Q: The target is a polymerase beta nucleotidyltransferase domain-containing protein from Bacteroidota, possibly just one domain of it: MTDLSFPLQNLDIAKAFLFGSSTKGTGRDFDILFISDDFEGVSRIKRAEKVKLNFLTENIDPICISEREFDRLTKQNSLFLSKILKSAILIYERQSS

The starting antibody Fv, numbered sequentially along each chain, is: VH: EVQLQESGAELMKPGASVKISCKATGYTSKYQAIEWIKQRPGHSLEWIGEIEVGDGETYYNEKVKGKVTFTADASSNTAYMQLSSLTSEDSAVYYCARWTLRQSYWGQGTTLTVSS VL: DIELTQSPATLSVTPGDSVSLSCRASQSVEFLLHWYQQKSHESPRLLIKYANELVSGIPSRFSGSGSGTDFTLSINSVETEDFGVYFCQQSFGDVTTFGGGTKLDIK

The two are predicted to dock like this:
Amino acid sequence: MTDLSFPLQNLDIAKAFLFGSSTKGTGRDFDILFISDDFEGVSRIKRAEKVKLNFLTENIDPICISEREFDRLTKQNSLFLSKILKSAILIYERQSS
Amino acid sequence: EVQLQESGAELMKPGASVKISCKATGYTSKYQAIEWIKQRPGHSLEWIGEIEVGDGETYYNEKVKGKVTFTADASSNTAYMQLSSLTSEDSAVYYCARWTLRQSYWGQGTTLTVSS
Amino acid sequence: DIELTQSPATLSVTPGDSVSLSCRASQSVEFLLHWYQQKSHESPRLLIKYANELVSGIPSRFSGSGSGTDFTLSINSVETEDFGVYFCQQSFGDVTTFGGGTKLDIK
Repeated sequence: MTDLSFPLQNLDIAKAFLFGSSTKGTGRDFDILFISDDFEGVSRIKRAEKVKLNFLTENIDPICISEREFDRLTKQNSLFLSKILKSAILIYERQSS
Repeated sequence: EVQLQESGAELMKPGASVKISCKATGYTSKYQAIEWIKQRPGHSLEWIGEIEVGDGETYYNEKVKGKVTFTADASSNTAYMQLSSLTSEDSAVYYCARWTLRQSYWGQGTTLTVSS
Repeated sequence: DIELTQSPATLSVTPGDSVSLSCRASQSVEFLLHWYQQKSHESPRLLIKYANELVSGIPSRFSGSGSGTDFTLSINSVETEDFGVYFCQQSFGDVTTFGGGTKLDIK
């Protein structure tokens, strides 16, 4: 099982999902979808690097989208997002204050 | 196995516009961002910006605002960079690249020459 | 923008020598500093990611060190194929920037 520490430092993650082969313990990397408004205005590779700063020893293969992007892809019935969520396990969700 | 193929060299007059393409092959189904980089002779590399091919979102270096426009065609996995109002300062090799956490894939470069 | 200052500008060596190339950032980039090699008329080739992670397929004579503002690329026992220009790149800032390069020449 993954021992990923949440909440992350310097990122306010709304939700995180473990997906792909890593949900069965057979993948080489942890495939994780991260959802955060801190990704707004941040280019795609830099989002991934912000996540990597929190997982120095783990092999993380992150996909990083904003809450706005997540809502849009959901409303559009994105095949990209649908494939991810089909096998996904919610591993973190921010508590509302 | 990721390969980026750029369009061929361009010889242009000042004031014209040019569009350089970057076709990606070997990508997975993940979101695919393409970086654009300029290199003038005798100069270092300069990051121009990034386009996410899947949704068309763009991120520009502010220094190129008004000069550069990115577009993409997701169905052909191709990114485009248009340079407008060309001057001799635009003469350079232009690279496209795909940067990941573990690797950096680069196109072969497109040489742009702007000459009177 | 975060400036990267590379030194020396040119380094002339004989094959077999060991060398170190410096890259200094104008502010901390933590470990988000990467090293490239560029040979004449070729695209840049990534050597080291995140200060010290050797990229798959790159010879083990290349290594990287440092964090924050001061970074070093080391080449143990330079080979004739290693001559070219070396750039550092930072990805910490909103605008990615490159150093001015160090040219490694045969003596």

A: Every structure and binding effect described here is a computational prediction, not a measurement.

Q: The first trial puts valine in place of heavy Tyr31, aspartate in place of light Tyr50 and tryptophan in place of light Ser91. Does this variant hold the target more tightly?

A: Seemingly not; its predicted grip loosens greatly, and no reliable pose emerges. Heavy Tyr31 originally packs against target Arg44 and Phe80, while both light residues hydrogen-bond to target Glu49. Aspartate might repel that glutamate, but no mutation is isolated.

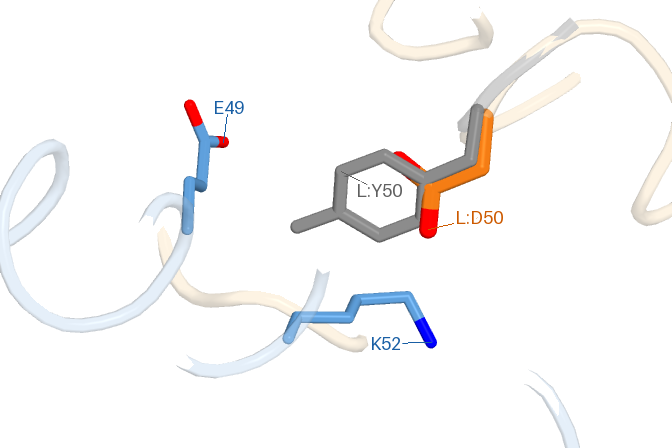
Aspartate in place of light Tyr50, overlaid on the earlier pose by target Glu49 and Lys52, with the old side chain gray, the new orange and target residues blue. Throughout, dashed lines are the polar contacts of just the one model drawn; some don't hold up in repeat predictions, and the text doesn't count them.

Q: Does isoleucine in place of light Gly93 weaken or strengthen the modelled grip?

A: It weakens it, leaving the pose uncertain. The backbone of this CDR-L3 glycine hydrogen-bonds to target Lys46, and a branched residue may not suit the loop's shape.

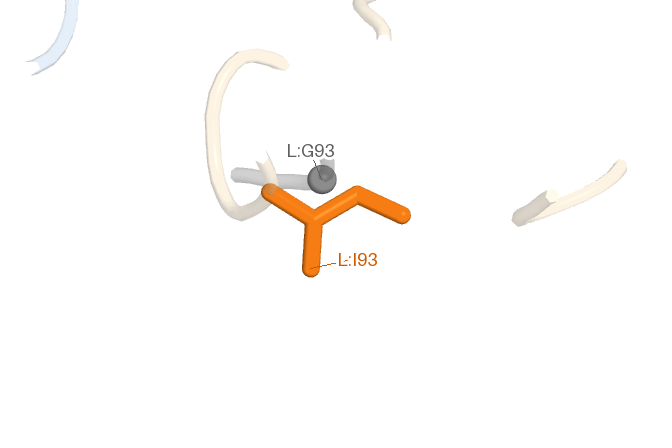
Isoleucine in place of light Gly93, overlaid on the earlier pose, with no target residue close enough to draw.

Q: Suppose I skip methionine in place of heavy Tyr59, leucine in place of heavy Arg102 and alanine in place of light Glu30. Would I miss a better binder?

A: No, predicted binding falls sharply, with no dependable pose. Heavy Tyr59 lies along target Gly41 to Ser43 and hydrogen-bonds to Arg44 and Arg47. Heavy Arg102 forms a salt bridge with target Asp29, which leucine cannot do. Light Glu30 only grazes the target.

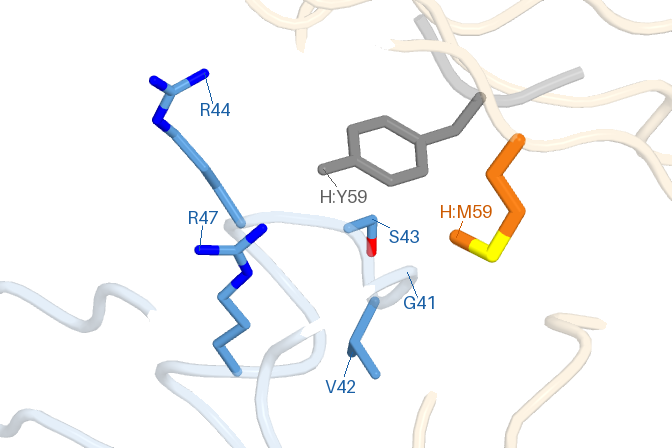
Methionine in place of heavy Tyr59, with target Gly41 to Arg44 and Arg47.

Q: Assume glycine in place of heavy Tyr59, arginine in place of light Phe31 and lysine in place of light Leu32. Is binding predicted to drop?

A: Yes, steeply, and the placement is uncertain. Glycine removes the tyrosine's packing surface. The light mutations put charges where greasy side chains meet target Leu53 and, for light Phe31, target Leu56. Either could hurt.

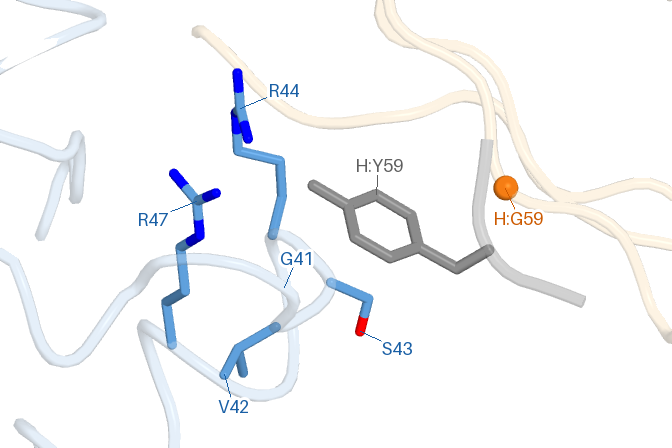
Glycine in place of heavy Tyr59, with target Gly41 to Arg44 and Arg47.

Q: Does arginine in place of light Ser91 give a tighter hold?

A: The prediction says yes, making this the current lead. Serine's hydrogen bond to target Glu49 gives way to packing and a salt bridge, which plausibly outweigh a lost backbone bond to target Lys46 and the like charge now near it. The pose also shifts, moving heavy Tyr31 off target Phe80 and onto Ile45 and Ala48.

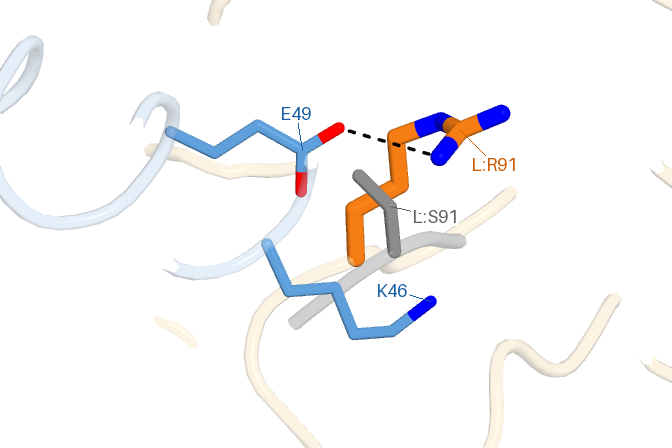
Arginine in place of light Ser91, with target Lys46 and Glu49.

Q: What about alanine in place of heavy Asp55, asparagine in place of light Tyr50 and proline in place of light Asp94: weaker or stronger?

A: Much weaker in the model, with no trustworthy pose. Alanine cannot keep the salt bridge to target Arg44, asparagine lacks the ring that rests on target Lys52 and Leu56, and proline constrains the loop near target Lys46. Their shares cannot be separated.

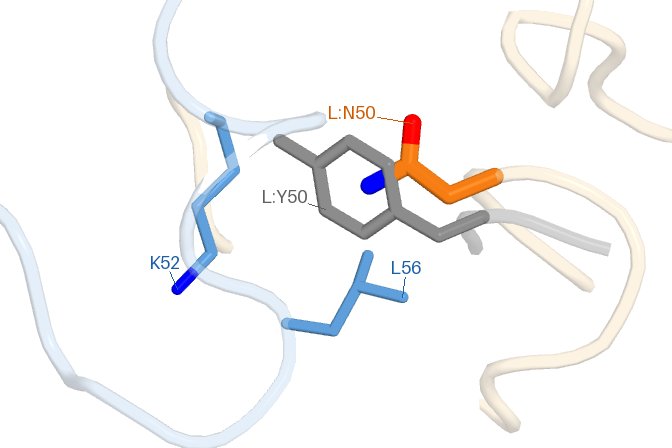
Asparagine in place of light Tyr50, with target Lys52 and Leu56.

Q: Would passing over aspartate in place of heavy Glu52, with leucine in place of light Phe31, mean missing a better binder?

A: Yes, the pair is predicted to bind better and becomes the current lead. Both smaller side chains make fainter contact, the aspartate with target Arg44 and the leucine with target Leu53 and Leu56. Heavy Arg102 gains a hydrogen bond to target Asn59, but the contacts offer no clear explanation.

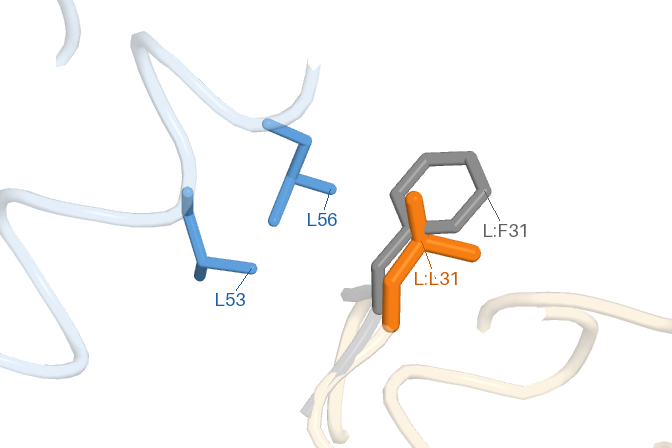
Leucine in place of light Phe31, with target Leu53 and Leu56.

Q: With isoleucine in place of light Asp94, is binding predicted to drop?

A: No, it stays about level, and the current lead stands. Aspartate only brushes target Lys46. Isoleucine bonds to it through the backbone, which needs no particular side chain, while heavy Arg102 loses its bond to target Asn59.

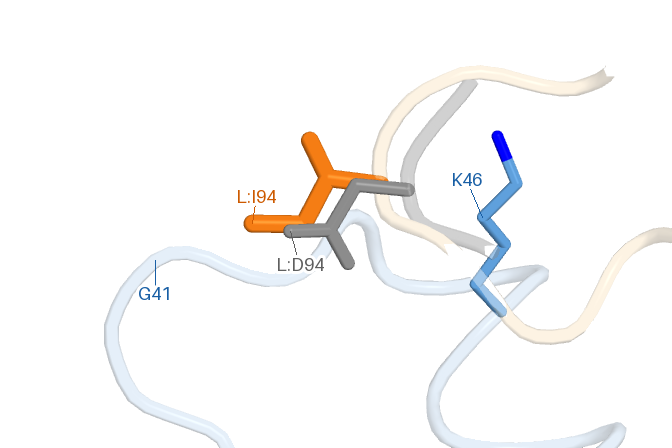
Isoleucine in place of light Asp94, with target Gly41 and Lys46.

Q: Does threonine in place of heavy Tyr59, with phenylalanine in place of light Asp94, hold on more tightly?

A: Seemingly not; the computed grip loosens. Tyrosine packs on target Val42 and Ser43 and bonds to the Val42 backbone, whereas threonine hardly reaches Ser43. Phenylalanine adds only glancing contacts, so lost packing is a plausible cause.

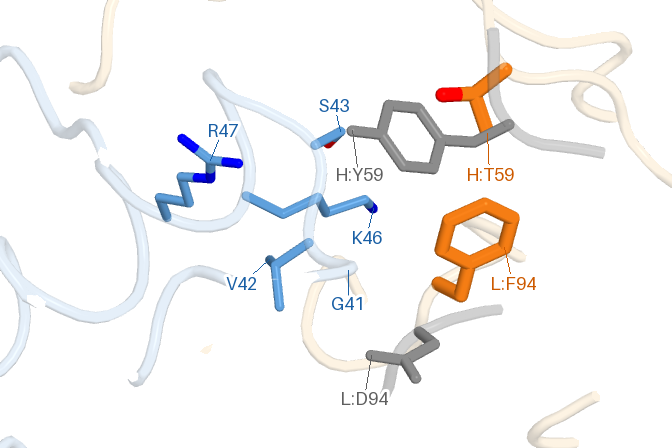
Threonine in place of heavy Tyr59 and phenylalanine in place of light Asp94, with target Gly41 to Ser43, Lys46 and Arg47.

Q: Do serine in place of heavy Tyr31, lysine in place of heavy Arg102 and glutamate in place of light Tyr50 weaken or strengthen the grip?

A: Together they are predicted to weaken it. Serine gives up the packing on target Ile45, Ala48 and Pro62. Lysine keeps the salt bridge to target Asp29 but loses Asp61 and Asn59. Glutamate trades packing on target Leu56 for a like charge beside Glu49.

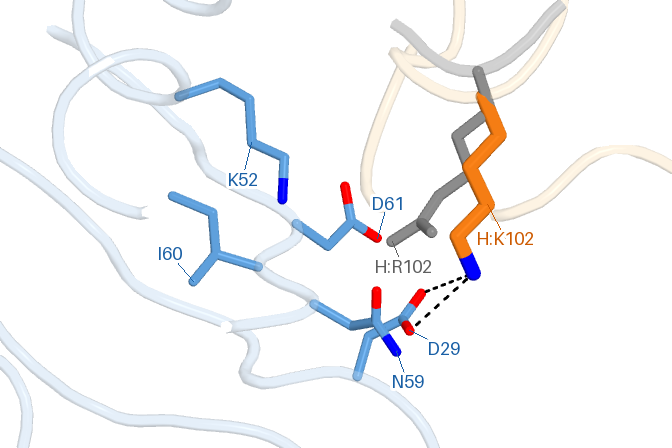
Lysine in place of heavy Arg102, with target Asp29, Lys52 and Asn59 to Asp61.

Q: If I omit tyrosine in place of heavy Lys30, methionine in place of heavy Leu101 and serine in place of light Arg91, do I miss a better binder?

A: No, predicted binding is about the same, so none carries forward. Salt bridges to target Asp31, Asp61 and Glu49 go, though serine hydrogen-bonds to Glu49. Tyrosine skims target Phe80, and methionine keeps packing on target Ala48 and Pro62. New bonds from heavy Glu50 to the target backbone may compensate.

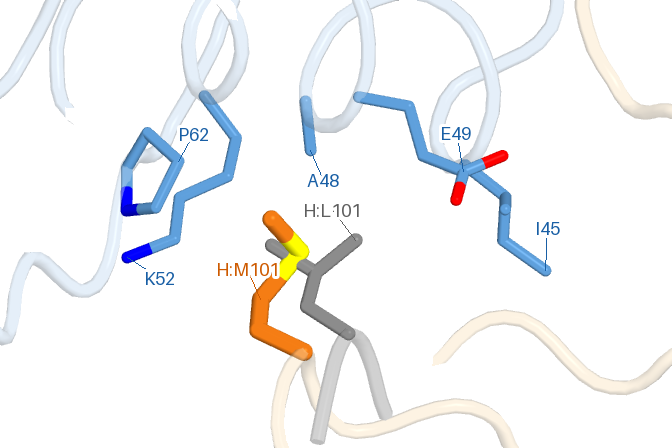
Methionine in place of heavy Leu101, with target Ile45, Ala48, Glu49, Lys52 and Pro62.

Q: Assume phenylalanine in place of heavy Tyr59, glutamate in place of heavy Trp99 and tryptophan in place of light Gly93. Is a drop predicted?

A: Yes, a large one, without a credible pose. Heavy Trp99 in CDR-H3 packs on target Ile45 and Glu49 and hydrogen-bonds to the latter, so glutamate could bring repulsion. Light Gly93 has already resisted a larger residue, and phenylalanine lacks the tyrosine hydroxyl.

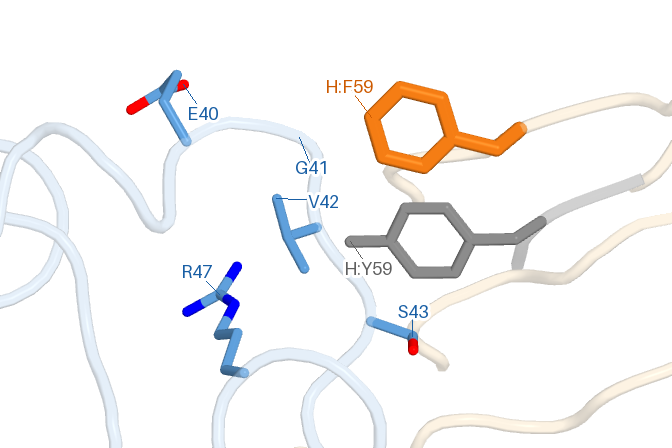
Phenylalanine in place of heavy Tyr59, with target Glu40 to Ser43 and Arg47.

Q: Does the variant with glycine in place of heavy Glu50 grip more tightly?

A: No, its modelled hold loosens. This CDR-H2 glutamate hydrogen-bonds to target Ser43 and pairs with target Lys46, while glycine makes no lasting contact. Heavy Lys30 loses contacts too, suggesting that the glutamate helps seat the heavy chain.

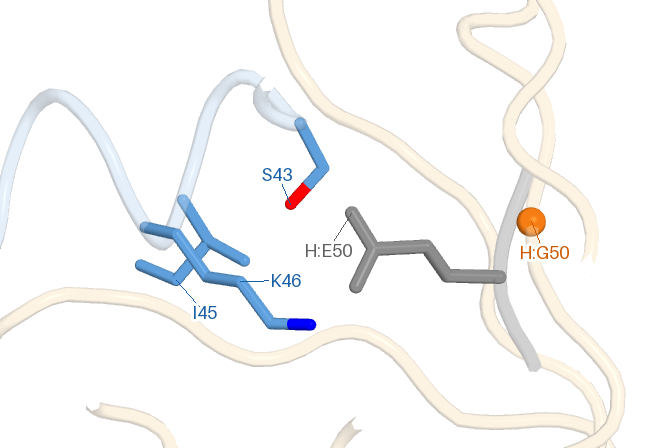
Glycine in place of heavy Glu50, with target Ser43, Ile45 and Lys46.

Q: Is the grip weaker or stronger with glutamine in place of light Gly93?

A: Weaker, by prediction. Both residues only graze target Lys46, and light Asp94 even gains a backbone bond to it, so contacts do not explain the decline. The loop may need glycine's flexibility.

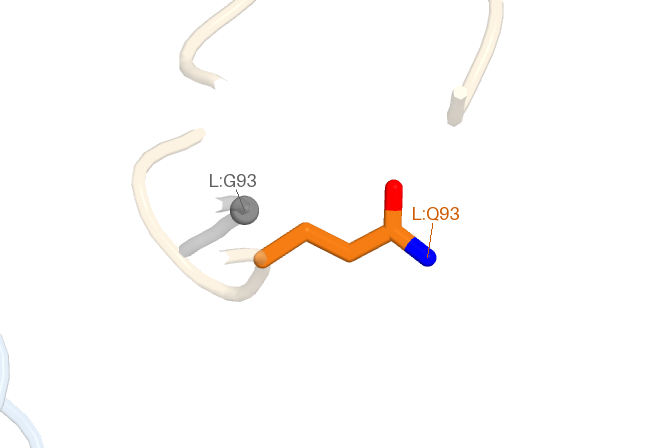
Glutamine in place of light Gly93, with no target residue close enough to draw.

Q: Would I miss a better binder by skipping glutamine in place of heavy Asp52, tyrosine in place of light Leu31 and alanine in place of light Arg91?

A: No, predicted binding declines greatly. Glutamine packs on target Arg44 and tyrosine just reaches target Leu56, but alanine forfeits the salt bridge to target Glu49. The pose shifts, and heavy Tyr31 loses its bond to the backbone of target Pro62. No single cause is isolated.

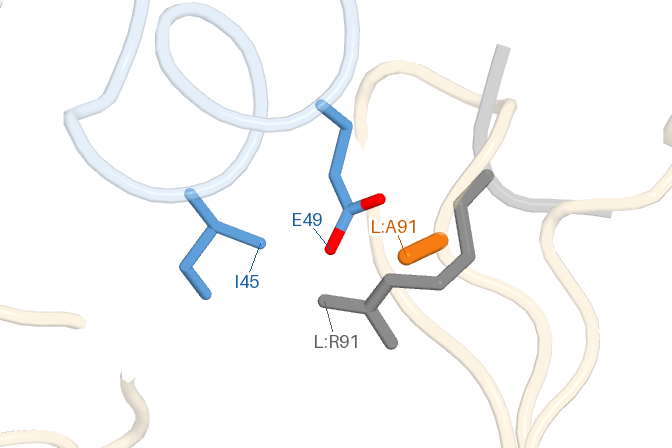
Alanine in place of light Arg91, with target Ile45 and Glu49.

Q: Assume tyrosine in place of heavy Lys30, phenylalanine in place of heavy Tyr31 and isoleucine in place of light Leu32. Is binding predicted to drop?

A: No, it is predicted to rise, and this becomes the current lead. In CDR-H1, tyrosine trades salt bridges for packing on target Phe80. Phenylalanine moves from target Ile45, Ala48 and Pro62 to Arg44, Ile63, Ile65 and Phe80. Isoleucine keeps the contacts with target Glu49 and Leu53. Covering a largely hydrophobic patch with two rings may explain the gain, though the credit stays shared.

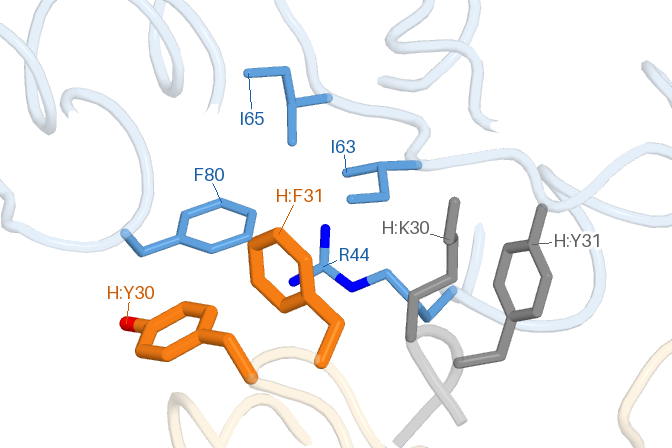
Tyrosine in place of heavy Lys30 and phenylalanine in place of heavy Tyr31, with the earlier binder overlaid on the variant's pose by target Arg44, Ile63, Ile65 and Phe80.

Q: Does phenylalanine in place of light Leu31, with asparagine in place of light Arg91, tighten the hold?

A: Seemingly not; the predicted grip slackens. Phenylalanine packs on target Leu56, but light Tyr50 loses that contact. Asparagine offers target Glu49 a hydrogen bond instead of a salt bridge. The lost charge may matter, although an earlier combination tolerates serine here.

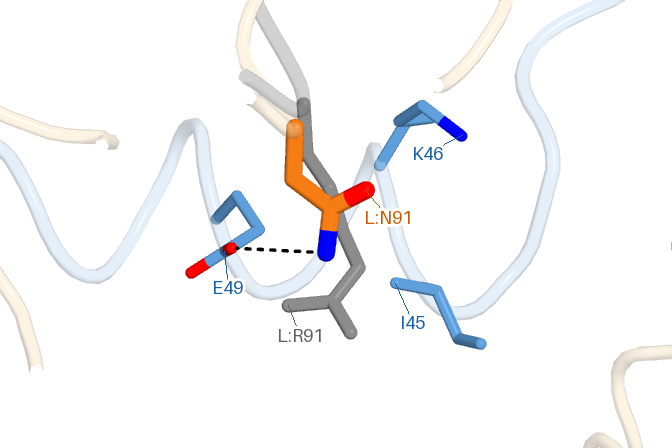
Asparagine in place of light Arg91, with target Ile45, Lys46 and Glu49.

Q: Does phenylalanine in place of heavy Tyr59, on its own, weaken or strengthen the grip?

A: Neither; the computed grip is essentially unchanged, and the current lead stays. The bond to the backbone of target Val42 disappears, but the ring packs along target Gly41 to Ser43. It seems to matter more than the hydroxyl.

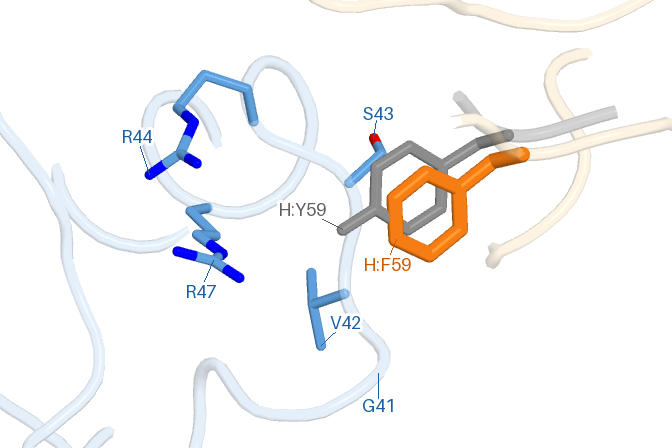
Phenylalanine in place of heavy Tyr59, with target Gly41 to Arg44 and Arg47.

Q: Which design is best overall?

A: The current lead, with heavy Tyr30, Phe31 and Asp52 and light Leu31, Ile32 and Arg91. It has a confidently modelled interface and is predicted to bind far better than the start: VH: EVQLQESGAELMKPGASVKISCKATGYTSYFQAIEWIKQRPGHSLEWIGEIDVGDGETYYNEKVKGKVTFTADASSNTAYMQLSSLTSEDSAVYYCARWTLRQSYWGQGTTLTVSS VL: DIELTQSPATLSVTPGDSVSLSCRASQSVELILHWYQQKSHESPRLLIKYANELVSGIPSRFSGSGSGTDFTLSINSVETEDFGVYFCQQRFGDVTTFGGGTKLDIK

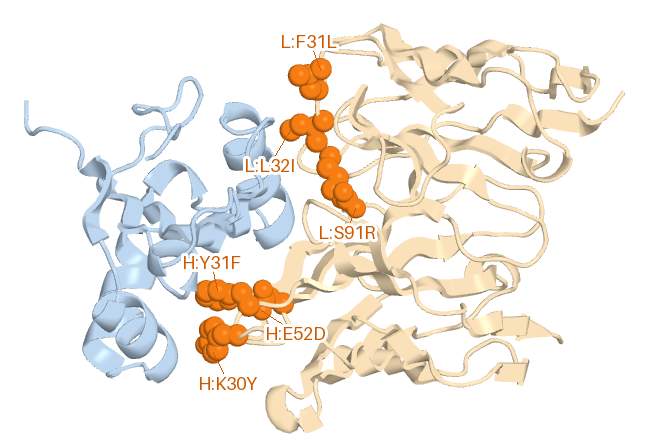
The whole final complex, target pale blue and binder pale orange, with side chains that differ from the start as orange spheres.

Q: What does this target want from a binder?

A: The predictions favor surrounding Glu49, on a target helix, with hydrogen-bond donors and positive charge: heavy Trp99 and light His34, Tyr50 and Arg91. They favor acids at heavy 50, 52 and 55 for target Ser43 to Ile45, and heavy Arg102 for target Asp29 and Asp61.

For packing, they favor rings at heavy 30 and 31 by target Phe80, either tyrosine or phenylalanine at heavy 59, and aliphatic residues at light 31 and 32 near target Leu53.

They argue against replacing light Gly93 or stripping the side chain from heavy Glu50. On evidence from combined mutations only, they also disfavor acids beside target Glu49, positive charges at light 31 and 32, and losing the rings at heavy 31, heavy 59 or light 50.